The target was the DUF177 domain-containing protein of a Tissierellia bacterium, possibly a single domain of it.

Target sequence: MKKLISALQFQNSVEFDENYLLDLGGEGEDKAHIWGRLSREGQEYVLDYEGDALLSSTCDRCLEACQCSIHVDYCEQLDEETMEMGLEEIARQEFILQRPLQILCSQDCKGLCIHCGANLNKGACNCEAPVDPRLEKLLTLIKD

Starting nanobody, numbered sequentially along the chain: EVQLVESGGGLVQAGGSLRLSCVASGIDFRLIYMAWYRQPPGNERDWVATIVDDREYYADSVKGRFTVSRDNAKNTLYLQMNSLEPEDTATYYCWDLQYDIWGQGTLVTVSS

Co-folded model of the target and the binder:
């Protein structure tokens, strides 16, 4: 942030293109890319950027490791507190805010068999064996 | 193991079109973040286009002429190149961020 603000002493806006490793609440640090500009409009600063991040996580239906993308579009007038956070932290918070509620390996994920727990994406299961009636009722209530 | 194999390069007249393909094999999960790069003869490798899920990004020099796309069922990345110019002559490489691997490249030659 300080480097960008210093450049604004000589011009009305400065462009940036930055790559980060961010903790987005997944399984470790995730690659993120942002690009945009910081502008000075009178006595105020405007931060305007887009970005993409690739979140490593676990599929909510089949429990296999997977990745999903997060896209951000940010345009805000900065206050002093936000300016002191810096560009990386501003981006991290916005990517977390835009994180999807459900993470799937594919929109077509078939999930797990409710009887044996087999991953239906890897083929059909052949389980027709009886299960505990109490568990069977619970499983039929917990779908999707 | 995981491999990317490009194809579809060749010789074409200026103003012509080509479609490049990049087939991914040995993968365990869907590829989300892929790109095309090119290396002109005697020059550095330049970024051409990127696809992130359903979003497409293009270098200014190819915007409006090239289209990146993907067929997830076939694990194949495409680059449709229209209105080709001699300056588009290069070896074109497919790249995947998730495995951080490159293909072998496919040569495109655009003659005047």
């Amino acid at each position: 942030m300080k480097k960008l603000i210093s450049a604004l002493q000589f011009q009305n806006s400065v462009e940036f293109d930055e790559n980060y490793l961010l903790d987005l609440g997944g399984e470790g640090e995730d690659k993120a890319h942002i690009w945009g500009r910081l502008s000075r409009e009178g006595q105020e600063y405007v931060l305007d950027y887009e970005g993409d991040a690739l979140l490593s996580s676990t599929c909510d239906r089949c429990l296999e490791a997977c990745q999903c993308s997060i896209h951000v579009d940010y345009c805000e007038q900065l206050d002093e507190e936000t300016m002191e956070m810096g560009l990386e932290e501003i981006a991290r918070q916005e990517f977390i805010l835009q994180r999807p509620l459900q993470i799937l390996c594919s929109q077509d994920c078939k999930g797990l068999c409710i009887h044996c727990g087999a991953n239906l994406n890897k083929g059909a299961c052949n389980c027709e064996a009886p299960v505990d009636p109490r568990l069977e009722k619970l499983l039929t209530l917990i779908k999707d | 193991e995981v491999q990317l194999v490009e194809s579809g390069g060749g010789l074409v007249q200026a103003g012509g079109s080509l479609r490049l393909s990049c087939v991914a094999s040995g993968i365990d999960f869907r590829l989300i973040y892929m790109a095309w790069y090119r290396q002109p003869p005697g020059n550095e490798r330049d970024w051409v286009a990127t696809i992130v899920d359903d979003r497409e990004y293009y270098a200014d020099s190819v915007k409006g002429r090239f289209t990146v796309s993907r067929d997830n069922a076939k694990n194949t990345l495409y680059l449709q190149m229209n209105s080709l110019e001699p300056e588009d002559t290069a070896t074109y490489y497919c790249w995947d961020l998730q495995y951080d691997i490159w293909g072998q490249g496919t040569l495109v030659t655009v003659s005047s």

None of these binders was made or tested; all structures and binding effects are predictions.

Tyrosine in place of the binder's Arg55, in CDR2, drew a predicted call of far worse. The arginine had formed a salt bridge with the target's Glu50 and both hydrogen-bonded to and packed against its His71. With tyrosine, no reliable complex emerged. A neutral, rigid ring probably could not reproduce those interactions.

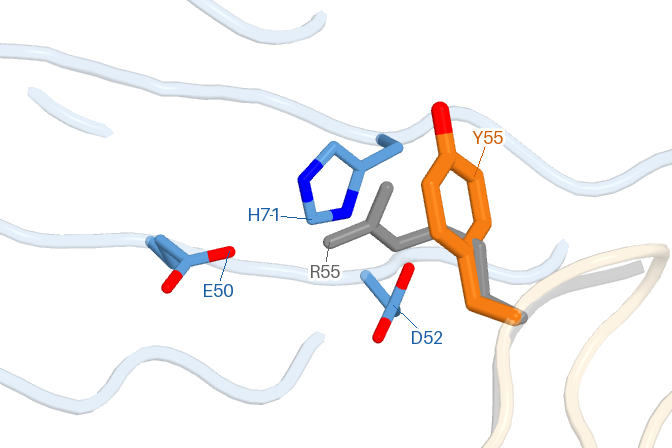
Tyrosine (orange) in place of Arg55 (gray), laid onto the baseline pose, with target Glu50, Asp52 and His71 in blue. Dashes in these pictures mark polar contacts in a single prediction; only those that persist from model to model count as bonds in the text.

All told, the variant combining tyrosine in place of Arg55 with histidine in place of Tyr57 was predicted to bind far more weakly. Tyr57, also in CDR2, had rested against the target's Trp35 and Asp52 and hydrogen-bonded to the latter. The binding mode was again uncertain. Since the first mutation had failed alone, this said little about the histidine.

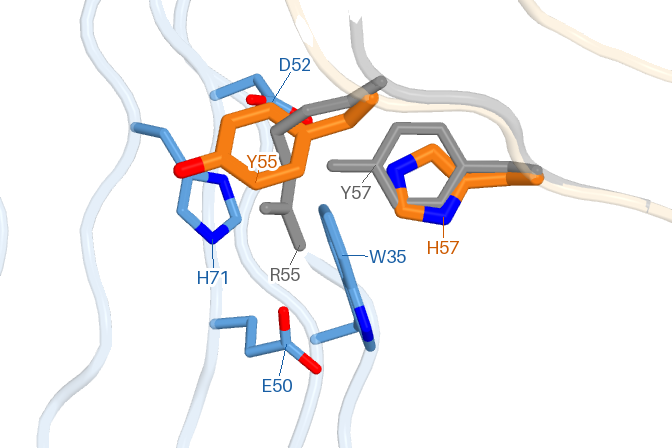
Tyrosine and histidine in place of Arg55 and Tyr57, laid onto the baseline pose near target Trp35, Glu50, Asp52 and His71.

What lysine in place of Arg55 did was sharply reduce predicted binding. It too left the nanobody without a dependable pose, so positive charge alone was not enough. The starting arrangement may have needed arginine's reach and multiple hydrogen-bond donors to engage the target's Glu50 and His71 together.

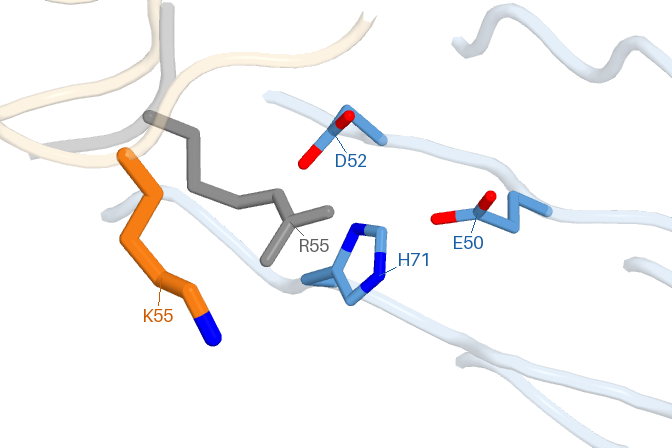
Lysine in place of Arg55, with target Glu50, Asp52 and His71.

For glutamate in place of the binder's Val52, the predicted call was far worse. This CDR2 valine had packed against the target's Asp52, and the variant found no convincing fit. A longer, acidic side chain beside that aspartate probably brought repulsion or crowding.

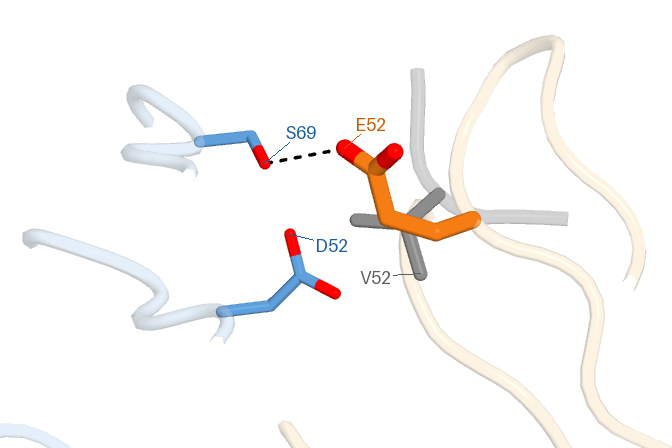
Glutamate in place of binder Val52, with target Asp52 and Ser69.

Overall, the variant with serine in place of Tyr57 was predicted to bind more strongly, and it became the baseline. Serine kept contact with the target's Trp35 but gave up the tyrosine's packing and hydrogen bond with Asp52. The pose shifted: the binder's Tyr33 now met the target's Asp52 and Ala53, and framework Trp47 met the target's His33. Meanwhile, the binder's Ile32 left the target's Cys68, and Arg55 lost its salt bridge to Glu50. Removing the bulky ring apparently let the nanobody settle in a way that outweighed those losses.

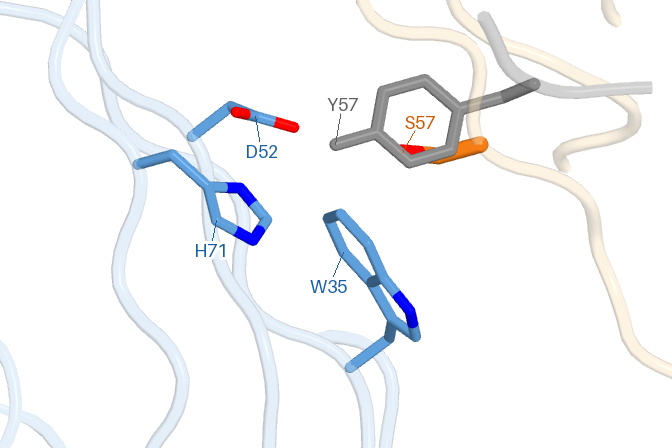
Serine in place of Tyr57, with target Trp35, Asp52 and His71.

Glutamate in place of Asp100, in CDR3, reduced predicted binding. It kept the aspartate's salt bridge to the target's Lys31 and added packing against that lysine, but the binder's Tyr33 lost contact with the target's Ala53. The extra length may have disturbed the fit nearby, though the contacts did not clearly explain the decline.

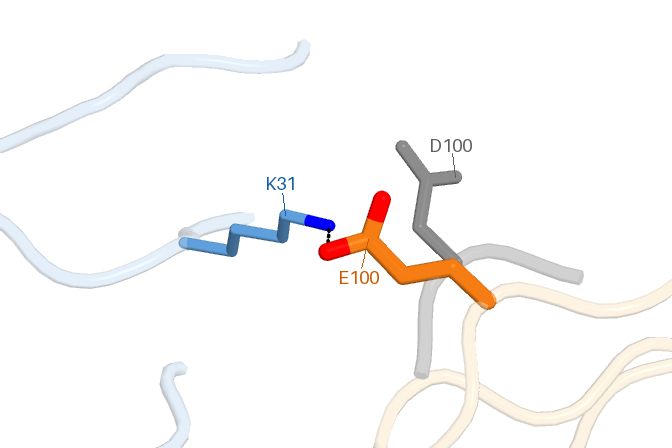
Glutamate in place of Asp100, with target Lys31.

Isoleucine in place of the binder's Asp53, in CDR2, earned a predicted call of better and was carried forward. The aspartate had hydrogen-bonded to the target's Ser69, whereas isoleucine packed against Leu54, Cys68 and Ser69. The neighboring Val52 also reached Leu54 and Ser69, and the binder's Tyr33 traded its packing on the target's Asp52 and Ala53 for Lys31. An unfavorable approach between the binder's Asp60 and the target's Glu15 disappeared too. The largely nonpolar patch around Leu54 and Cys68 seemed better served by a branched hydrocarbon than by a charge.

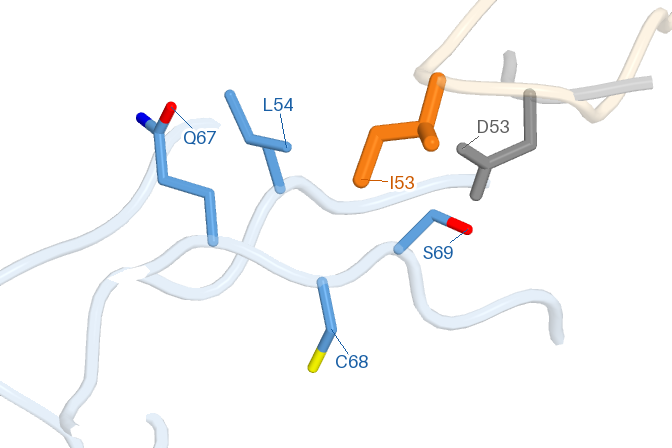
Isoleucine in place of Asp53, with target Leu54, Gln67, Cys68 and Ser69.

On balance, the variant with histidine in place of Arg55 was expected to bind more strongly, and it became the baseline. By now the arginine only packed against the target's His71, and histidine did the same, so the contacts alone did not explain the gain. With the salt bridge already gone, a compact ring may have suited the spot better than a long, charged chain. Tyrosine and lysine had been tried only in the earlier pose, where arginine had more to do.

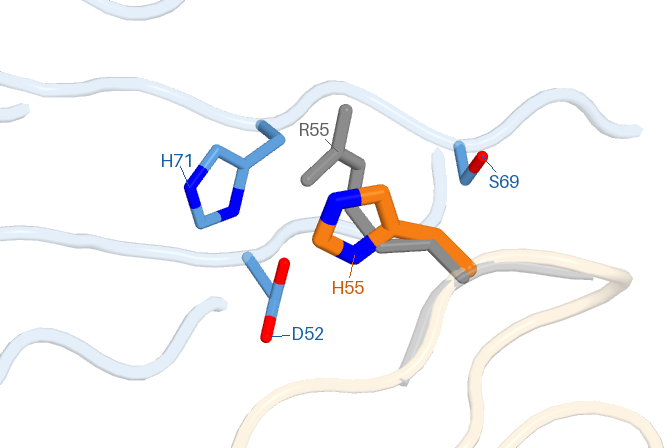
Histidine in place of Arg55, with target Asp52, Ser69 and His71.

Asparagine in place of Tyr58 left predicted binding essentially as it was, and it was not kept. This CDR2 tyrosine had only grazed the target's Trp35, and asparagine made no lasting contact, so there was probably little to lose.

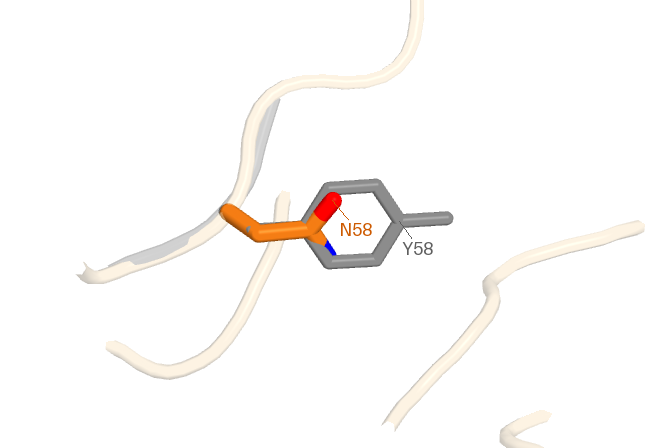
Asparagine in place of Tyr58, with no target residue close enough to be drawn.

With arginine in place of the binder's Val52, the predicted call was far worse. The valine had been nestled against the target's Asp52, Leu54 and Ser69, and the variant could not be placed reliably, despite offering a charge opposite to the aspartate's. Since glutamate had also failed here, the position probably had no tolerance for a long, charged side chain of either sign.

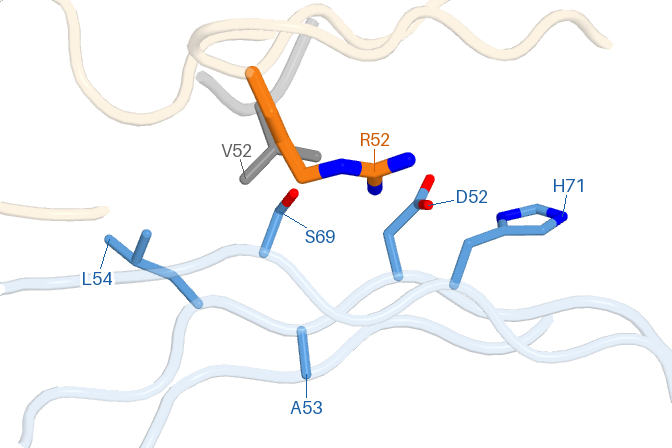
Arginine in place of binder Val52, laid onto the baseline pose near target Asp52, Leu54 and Ser69.

Taken as a whole, the variant with arginine in place of Trp95 and methionine in place of Leu97 was predicted to bind more strongly, and both CDR3 mutations entered the baseline. The tryptophan had packed against the target's Asn19, which arginine only brushed. Leu97 had made a backbone hydrogen bond to the target's Lys31, whereas methionine lay against its His33. The binder's Gln98 took over the backbone bond to Lys31 and gained packing on Leu54. The loop seemed to have found a better seat, but neither mutation was tried alone, so neither could take the credit.

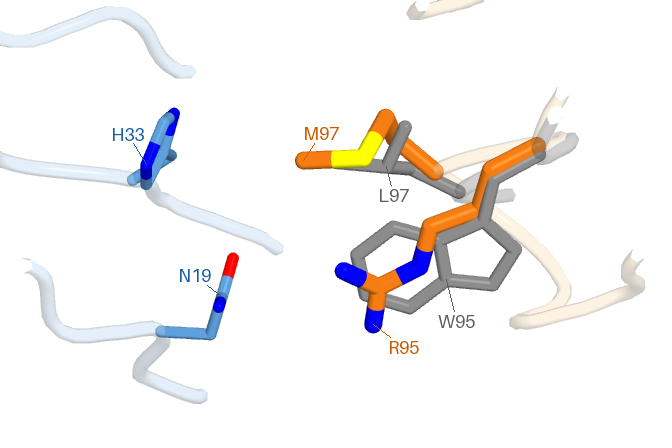
Arginine and methionine in place of Trp95 and Leu97, with target Asn19 and His33.

Arginines in place of the binder's Tyr33 and Asp100 greatly reduced predicted binding. Tyr33, in CDR1, had packed against the target's Lys31 and Leu54 and hydrogen-bonded to the backbone of Asp52, while Asp100 had only skimmed Lys31. The variant adopted a different pose. Arg33 made glancing contact with the target's Gln93 and Leu97, and Arg100 formed a salt bridge with its Glu44 and a hydrogen bond to the Gln77 backbone. Lost ring packing or added positive charge near Lys31 could have dislodged the nanobody, but the two mutations could not be separated.

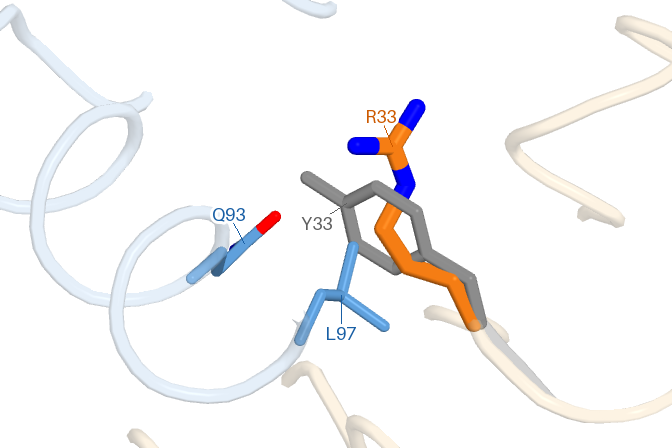
Arginine in place of Tyr33, with the old binder laid onto the new pose near target Gln93 and Leu97.

Aspartate in place of Tyr99, in CDR3, drew a predicted call of no real difference and was not retained. Neither side chain held a steady contact with the target, which probably explained the tolerance, although the adjacent Gln98 lost its packing on the target's Leu54.

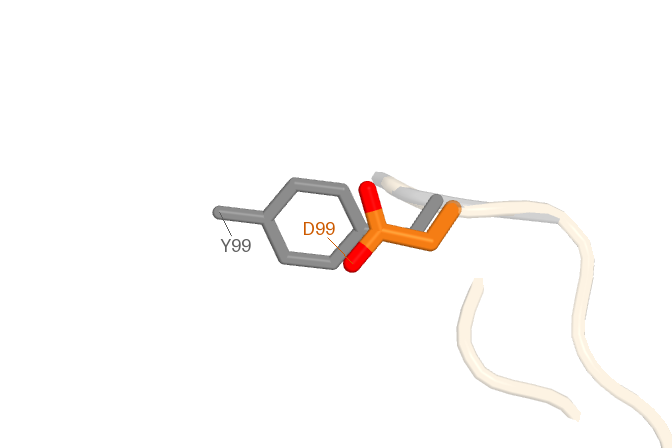
Aspartate in place of Tyr99, with no target residue close enough to be drawn.

All told, the variant with aspartate in place of the binder's Thr50 was predicted to bind far more weakly. This CDR2 threonine had only lightly touched the target's His33 and Asp52, yet no trustworthy pose survived the mutation. A carboxylate beside Asp52 was probably repelled, suggesting that even a marginal contact could restrict the chemistry allowed.

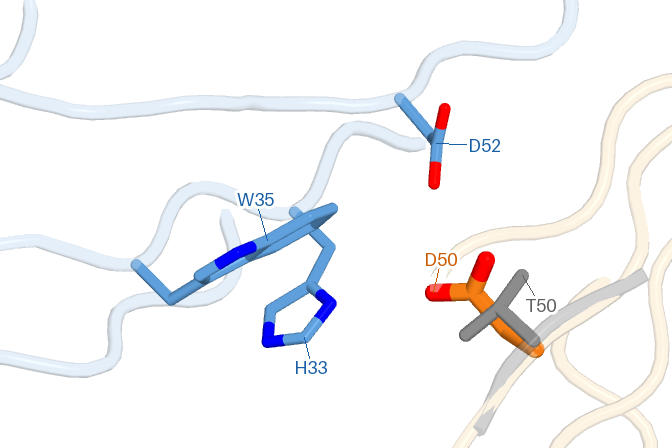
Aspartate in place of Thr50, laid onto the baseline pose near target His33, Trp35 and Asp52.

What asparagine in place of the binder's Tyr33 did was cut predicted binding severely, leaving no well-defined complex. The short amide probably could not cover the target's Lys31 and Leu54 while also reaching the Asp52 backbone. This single mutation pointed to the tyrosine itself as an anchor.

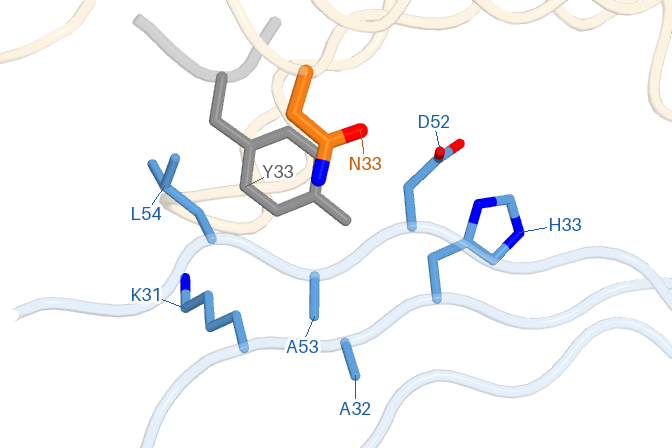
Asparagine in place of Tyr33, with target Lys31, His33, Asp52 and Leu54.

The best design carried Ile53, His55, Ser57, Arg95 and Met97. It was predicted to bind far better than the starting nanobody, with a confidently modelled interface.

Final sequence: EVQLVESGGGLVQAGGSLRLSCVASGIDFRLIYMAWYRQPPGNERDWVATIVIDHESYADSVKGRFTVSRDNAKNTLYLQMNSLEPEDTATYYCRDMQYDIWGQGTLVTVSS

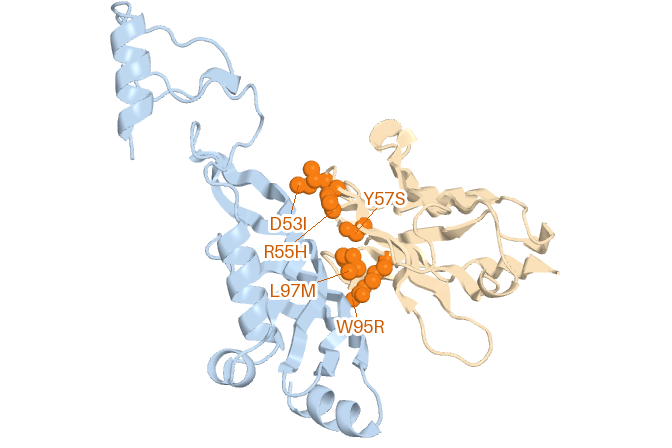
The final complex, with the target pale blue, the binder pale orange and the side chains that differ from the start as orange spheres.

On this target's strands, the predictions favored nonpolar cover around Leu54, supplied by the binder's Ile32, a compact Val52 and a branched Ile53 that also reached the target's Cys68 and Ser69. They favored tyrosine at binder position 33, spanning the target's Lys31 and Leu54 and bonding to its Asp52 backbone. A small serine at 57 suited the target's Trp35 and, in the final model, hydrogen-bonded to Asp52. With the pose shifted, histidine at 55 was preferred, ending up packed against and hydrogen-bonded to the target's His71.

Around this core, the framework contributed Trp47 against the target's His33 and Trp35, and Lys63 in a salt bridge with its Glu50. In CDR3, the predictions favored Arg95 and Met97 as a pair, with Met97 on the target's His33 and Gln98 engaging Lys31 and Leu54. Binder positions 58 and 99 tolerated the mutations tried.

The predictions disfavored long, charged side chains at binder position 52, an acid at 50, glutamate at 100 and loss of the tyrosine at 33. They also disfavored tyrosine or lysine at 55 while arginine there still held its salt bridge, so the choice at that position appeared to depend on the pose.